The binder, a nanobody, covered a largely hydrophobic surface of glutathione S-transferase, made up of several helices and the loops around them. All structures and binding outcomes here were computed predictions, and none was measured experimentally.

Target sequence: MTYSLFIGNKRYSSWSMRPWVLLKALEIPFDEKLNLFKPGLRQPDFLAFSPTGKVPCLHDGETSIVVWDSLAICEYIAEQYPAAWPTNAAARAFARSAAAEMHSGFDAIRDECSMNVGLRIELGTPSEALQKDINRFNELFKEGLDKFGGPWLAGDKFTIVDAMTQTSI

Starting nanobody: QVQLVESGGGLVQPGGSLRLSCAASGFTIIFAQMYWVRQAPGKGPEWLSHMLAFVGITKYTDSVKGRFTISRDNAKNTLYLQMNSLKPDDTAVYYCVAESFEHGLEKYWGQGTQVTVSS

Numbering runs sequentially along each chain, without an antibody scheme. Every substitution was in the nanobody, and each mutant was compared with the parent sequence, meaning the best design at that point.

## Mutant 1: I30R+I57G

I30 in CDR1 only grazed target V117 and G118, while I57 in CDR2 rested against target F137 and F141. The predicted binding call for I30R+I57G was a loss, so the parent sequence stayed. The mutant could not be placed reliably on the target. Glycine may have uncovered the two aromatic rings and loosened CDR2, but the new charge at 30 could also have contributed.

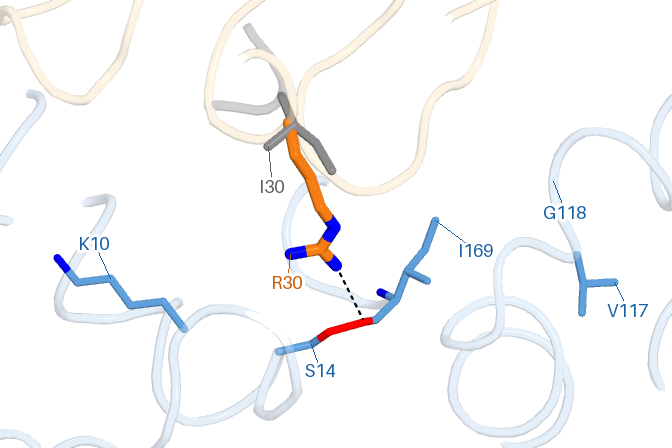
I30R near target K10, S14, V117, G118 and I169, with the old side chain gray, the new one orange and target residues blue. Throughout, dashed lines are the polar contacts of just the one model drawn; the text follows the consensus of the predictions, so the two can differ.

## Mutant 2: H50Y+F54M

In CDR2, H50 brushed target P151, and F54 sat against target V21, V117, Q166 and T167. Think of H50Y+F54M as a predicted upgrade to binding; it became the parent sequence. Y50 lightly touched target L145 and P151. M54 kept the T167 contact, and its backbone hydrogen-bonded to the backbone of target G118 and L119. Those bonds may have helped, though neither substitution was tested alone.

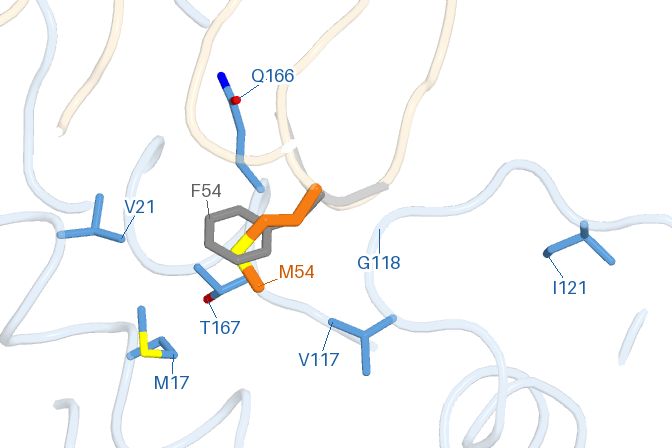
F54M among target M17, V21, V117, G118, Q166 and T167.

## Mutant 3: E99F

E99 in CDR3 made only glancing contact with target W152. Predicted affinity came out about flat for E99F, which was not kept. F99 found no consistent partner, and the pose shifted. Binder M54 traded target T167 for I169, and binder F101 gained target Q166 and T167, while binder F31 and V55 lost their packing against target M17 and Q166, respectively. These changes may have roughly cancelled.

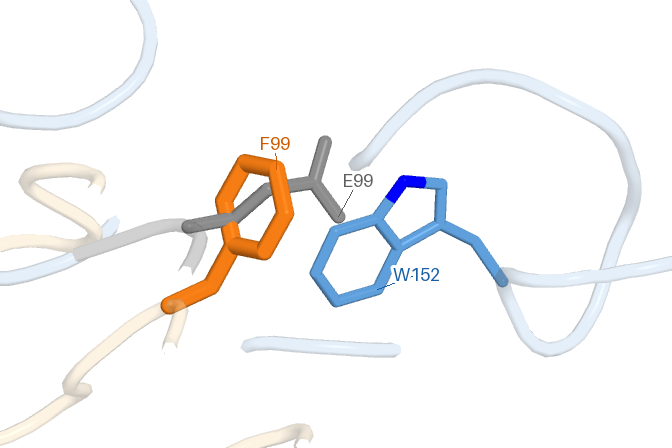
E99F beside target W152.

## Mutant 4: M54F+I57N

M54 had touched target T167 and made backbone bonds to G118 and L119, while I57 lay against target F137 and F141. M54F+I57N was modelled as probably a better binder and was carried forward. The restored F54 contacted target V21, Q166 and T167, and N57 kept F137 while hydrogen-bonding to target N138. Binder Y50 also gained a bond to the target P151 backbone, and binder F101 reached target A25. The loops may have seated better overall, but the credit could not be divided.

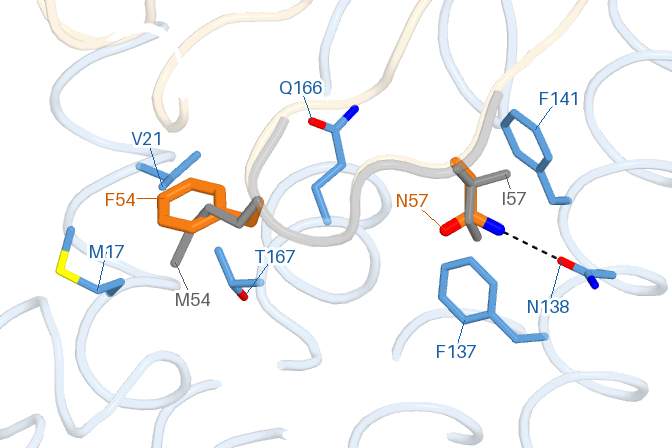
M54F+I57N with target V21, F137, N138, F141, Q166 and T167.

## Mutant 5: N57V

N57 had contacted target F137 and hydrogen-bonded to N138. The computed binding call for N57V was essentially no change, so asparagine stayed. V57 only skimmed F137, and binder Q33 lost its bond to the target P151 backbone. Apparently neither hydrogen bond was essential, perhaps because water can satisfy such polar groups nearly as well.

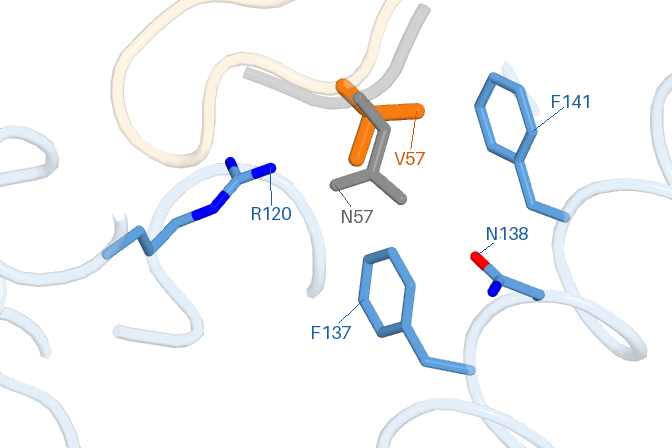
N57V near target R120, F137, N138 and F141.

## Mutant 6: Q33D

Q33 in CDR1 leaned on target W152 and hydrogen-bonded to Q166 and the P151 backbone. Q33D amounted to a large downgrade in predicted binding and was dropped. No dependable pose emerged. Aspartate is shorter than glutamine and has no side-chain hydrogen-bond donor, so it probably broke those links while bringing a charge next to the tryptophan.

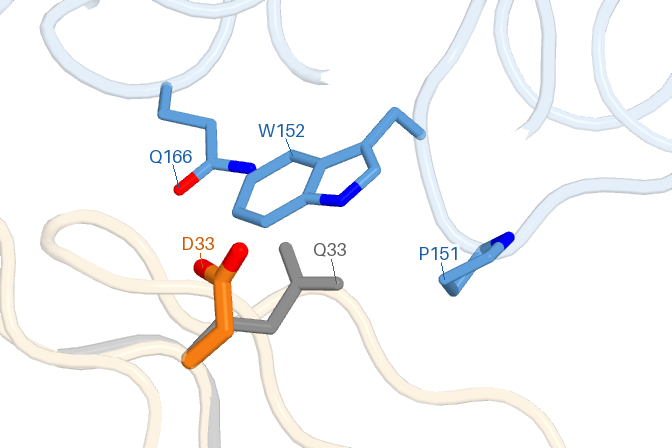
Q33D laid onto the parent's pose, with target P151, W152 and Q166.

## Mutant 7: V55I

V55 in CDR2 nestled among target F137, Q166, S168 and I169, with a backbone-to-backbone hydrogen bond to Q166. Expected affinity stayed roughly level with V55I, and valine was retained. I55 preserved the bond, gained target L119 and lost S168. The site seemed to have room for another carbon without rewarding it.

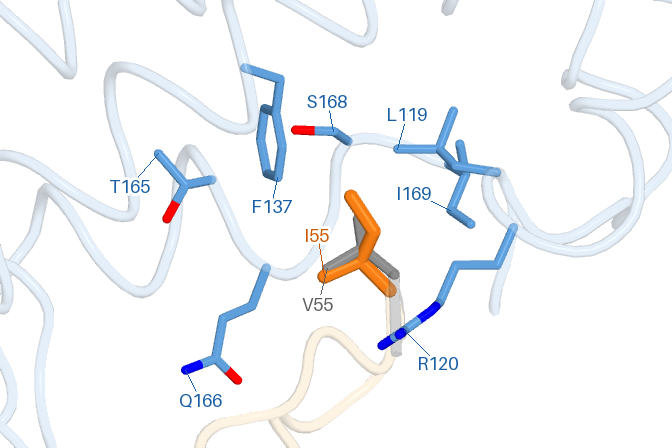
V55I among target L119, F137, Q166, S168 and I169.

## Mutant 8: K59H

K59 in CDR2 lay against target L145. K59H was predicted to be a better binder and joined the parent sequence. H59 touched the same leucine, so the contacts did not explain the gain. A compact, mostly neutral ring may suit that nonpolar neighbour better than a flexible, charged lysine.

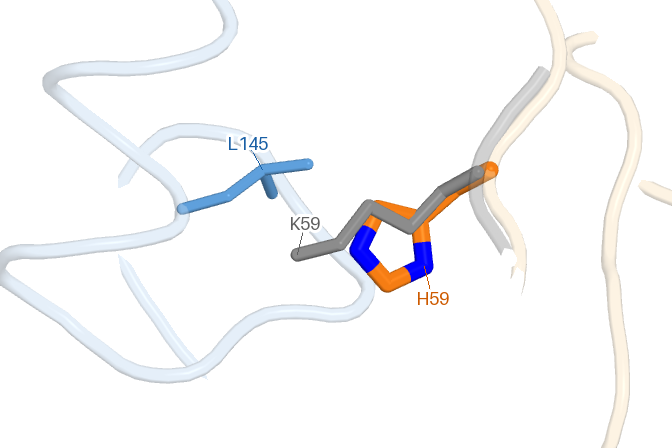
K59H beside target L145.

## Mutant 9: Y50H+L52S

Y50 rested on target P151 and bonded to its backbone, while L52, also in CDR2, contacted target F141 and Q166. The predicted binding call for Y50H+L52S was a heavy loss, and the pair was discarded. Its placement on the target was uncertain. Since the starting design had accommodated H50, the likelier cause was a small, polar serine replacing leucine beside F141, although this was not isolated.

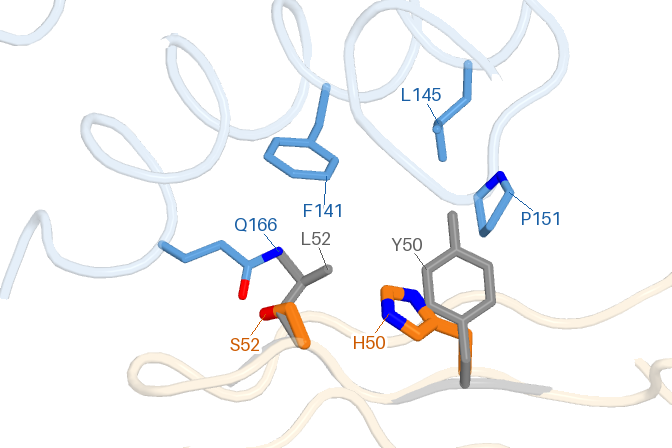
Y50H+L52S laid onto the parent's pose, with target F141, L145, P151 and Q166.

## Mutant 10: L105G

L105 in CDR3 fitted against target A25, W152 and F158. Think of L105G as a severe downgrade to modelled binding; leucine stayed. The complex had no trustworthy pose. Removing the side chain probably left a gap over this hydrophobic patch and may have made CDR3 floppier.

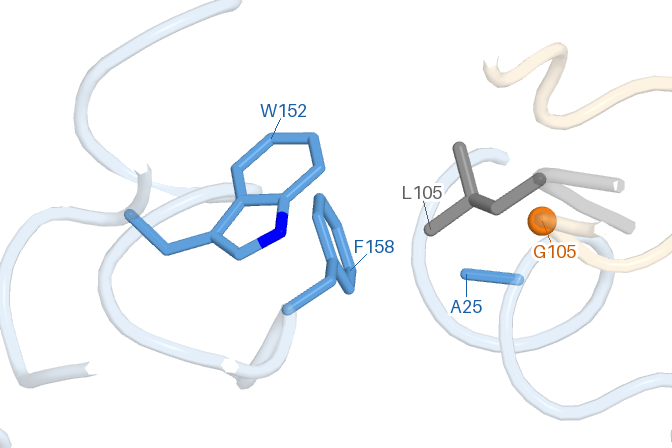
L105G with target A25, W152 and F158.

## Mutant 11: Y50V+A53T

Y50 had both packed against and bonded to target P151, and the backbone of binder A53 hydrogen-bonded to target Q166. Predicted affinity went sharply down for Y50V+A53T, leaving the parent sequence unchanged. There was no reliable pose to inspect. Valine could not supply tyrosine's hydrogen bond, and the branched threonine might have crowded the loop near Q166, but either explanation remained a guess.

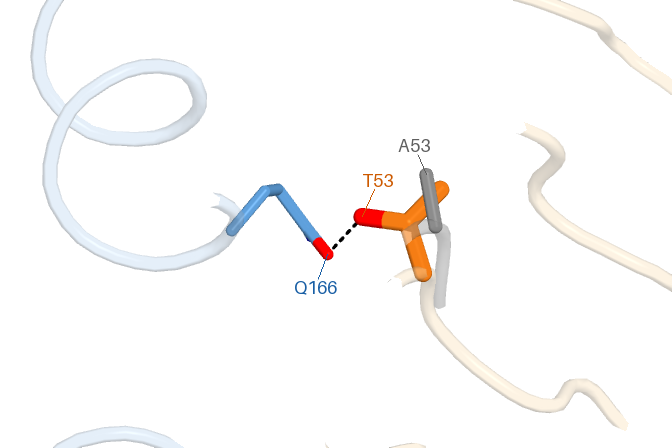
A53T beside target Q166.

## Mutant 12: F101I

F101 in CDR3 spanned target V21, A25 and F158. F101I was computed to be probably a much worse binder and was set aside. I101 held on to V21 alone, although binder F31 picked up target M17 and binder Y50 picked up target F141. Hydrophobicity by itself seemed insufficient here, since isoleucine lacks the ring's reach and flat face.

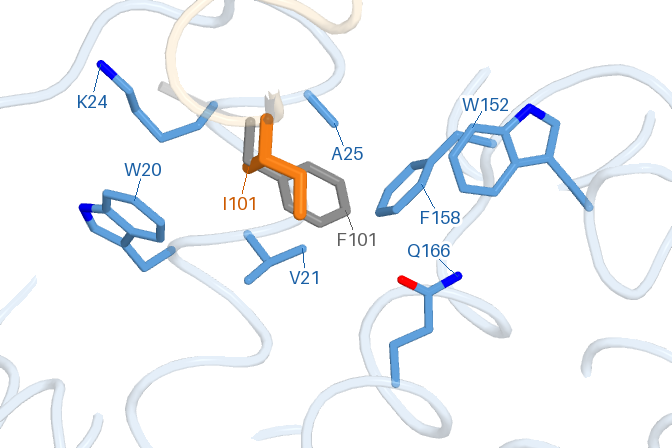
F101I among target W20, V21, A25, W152 and F158.

## Mutant 13: F54D+F101L

F54 contacted target V21, Q166 and T167, and F101 contacted target V21, A25 and F158. The modelled binding call for F54D+F101L was a large loss, so both phenylalanines remained. The mutant could not be positioned with confidence. Putting a carboxylate near V21 and shrinking residue 101 could each have disrupted the nonpolar packing.

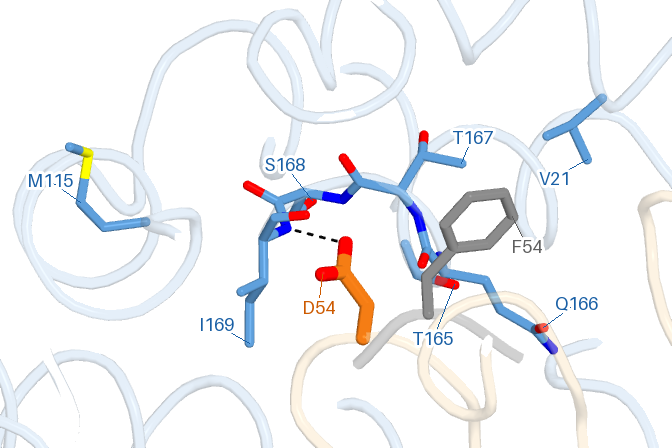
F54D near target V21, M115, Q166, T167 and I169.

## Mutant 14: Y35W

Y35 in CDR1 sat against target P151. Y35W proved a major downgrade to predicted binding and was not kept. W35 still touched P151, so the contacts offered no explanation. The bulkier indole may have strained the nanobody's own packing.

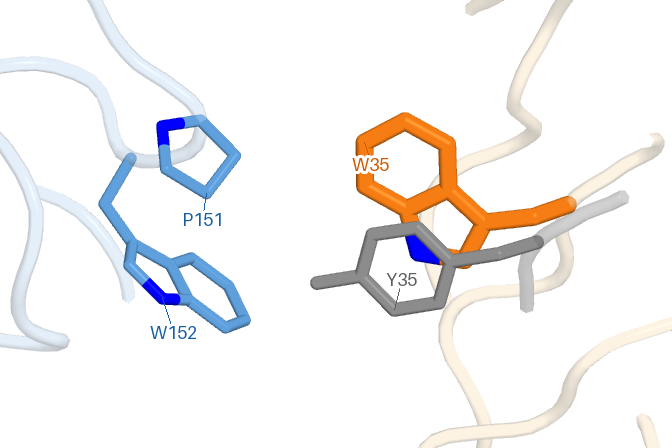
Y35W beside target P151 and W152.

## Mutant 15: Y50I+L52F

Y50 had touched target P151 and bonded to its backbone, while L52 met target F141 and Q166. Predicted affinity went up with Y50I+L52F, which became the parent sequence. I50 stayed against P151 without the hydrogen bond, and F52 added target L145 to leucine's contacts. Binder V55, N57 and F101 also gained packing against target F137, F141 and W152, respectively. Broader hydrophobic coverage plausibly outweighed the lost bond, with the credit belonging to the pair.

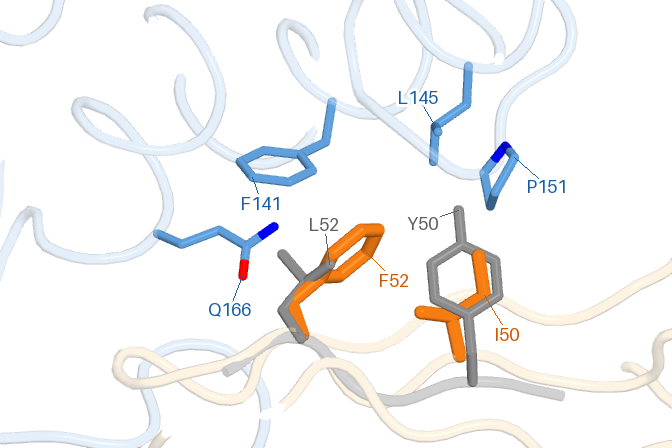
Y50I+L52F with target F141, L145, P151 and Q166.

## Mutant 16: F52V+F101L

F52 covered target F141, L145 and Q166, while F101 covered target V21, A25, W152 and F158. F52V+F101L was expected to be a far worse binder and was rejected. No convincing pose was found. Smaller aliphatic side chains probably underfilled one or both patches.

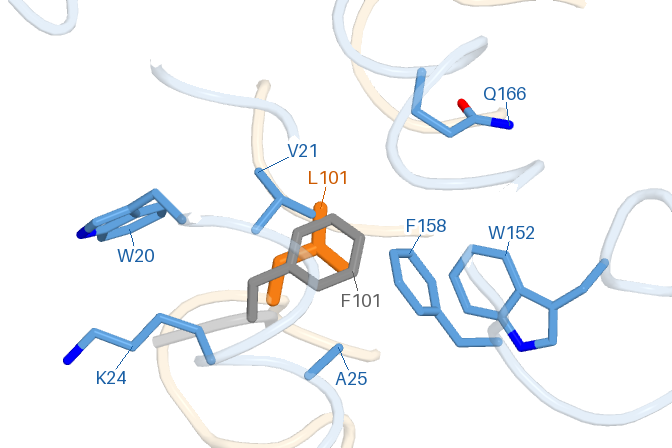
F101L among target W20, V21, A25, W152 and F158.

The best design overall was mutant 15, predicted to bind far better than the start. It carried H50I+L52F+I57N+K59H, with position 54 back at its original phenylalanine.

Final nanobody: QVQLVESGGGLVQPGGSLRLSCAASGFTIIFAQMYWVRQAPGKGPEWLSIMFAFVGNTHYTDSVKGRFTISRDNAKNTLYLQMNSLKPDDTAVYYCVAESFEHGLEKYWGQGTQVTVSS

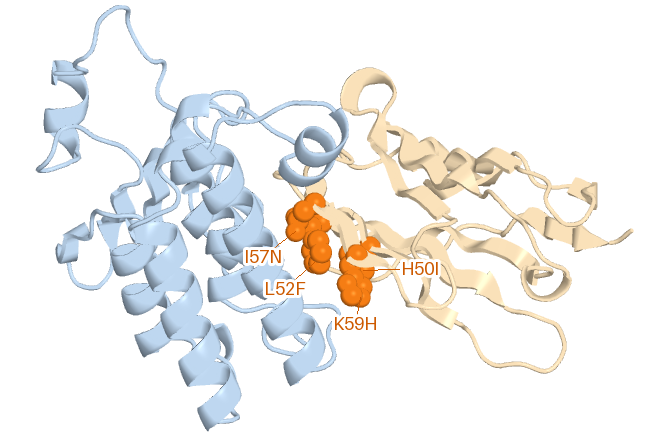
The whole final complex, with the target pale blue, the binder pale orange and side chains that differ from the start as orange spheres.

The predictions favored broad hydrophobic coverage of two target patches. On the patch formed by V21, A25, W152 and F158, they preferred an aromatic ring at binder 101 and a substantial nonpolar side chain such as leucine at 105. On the patch formed by F137, F141 and L145, they preferred binder F52, paired with I50 against nearby target P151, and histidine over lysine at 59. Between the patches, target Q166 was held by hydrogen bonds from binder Q33 and the backbones of A53 and V55, with the hydrophobic F54 alongside.

Binder positions 55, 57 and 99 allowed some latitude, accepting isoleucine, valine and phenylalanine, respectively, with little predicted change. The predictions argued directly against aspartate at 33, tryptophan at 35, isoleucine at 101 and glycine at 105. Small residues at 52, aspartate at 54, leucine at 101 and the pairs I30R+I57G and Y50V+A53T also looked best avoided, although that evidence came only from double mutants.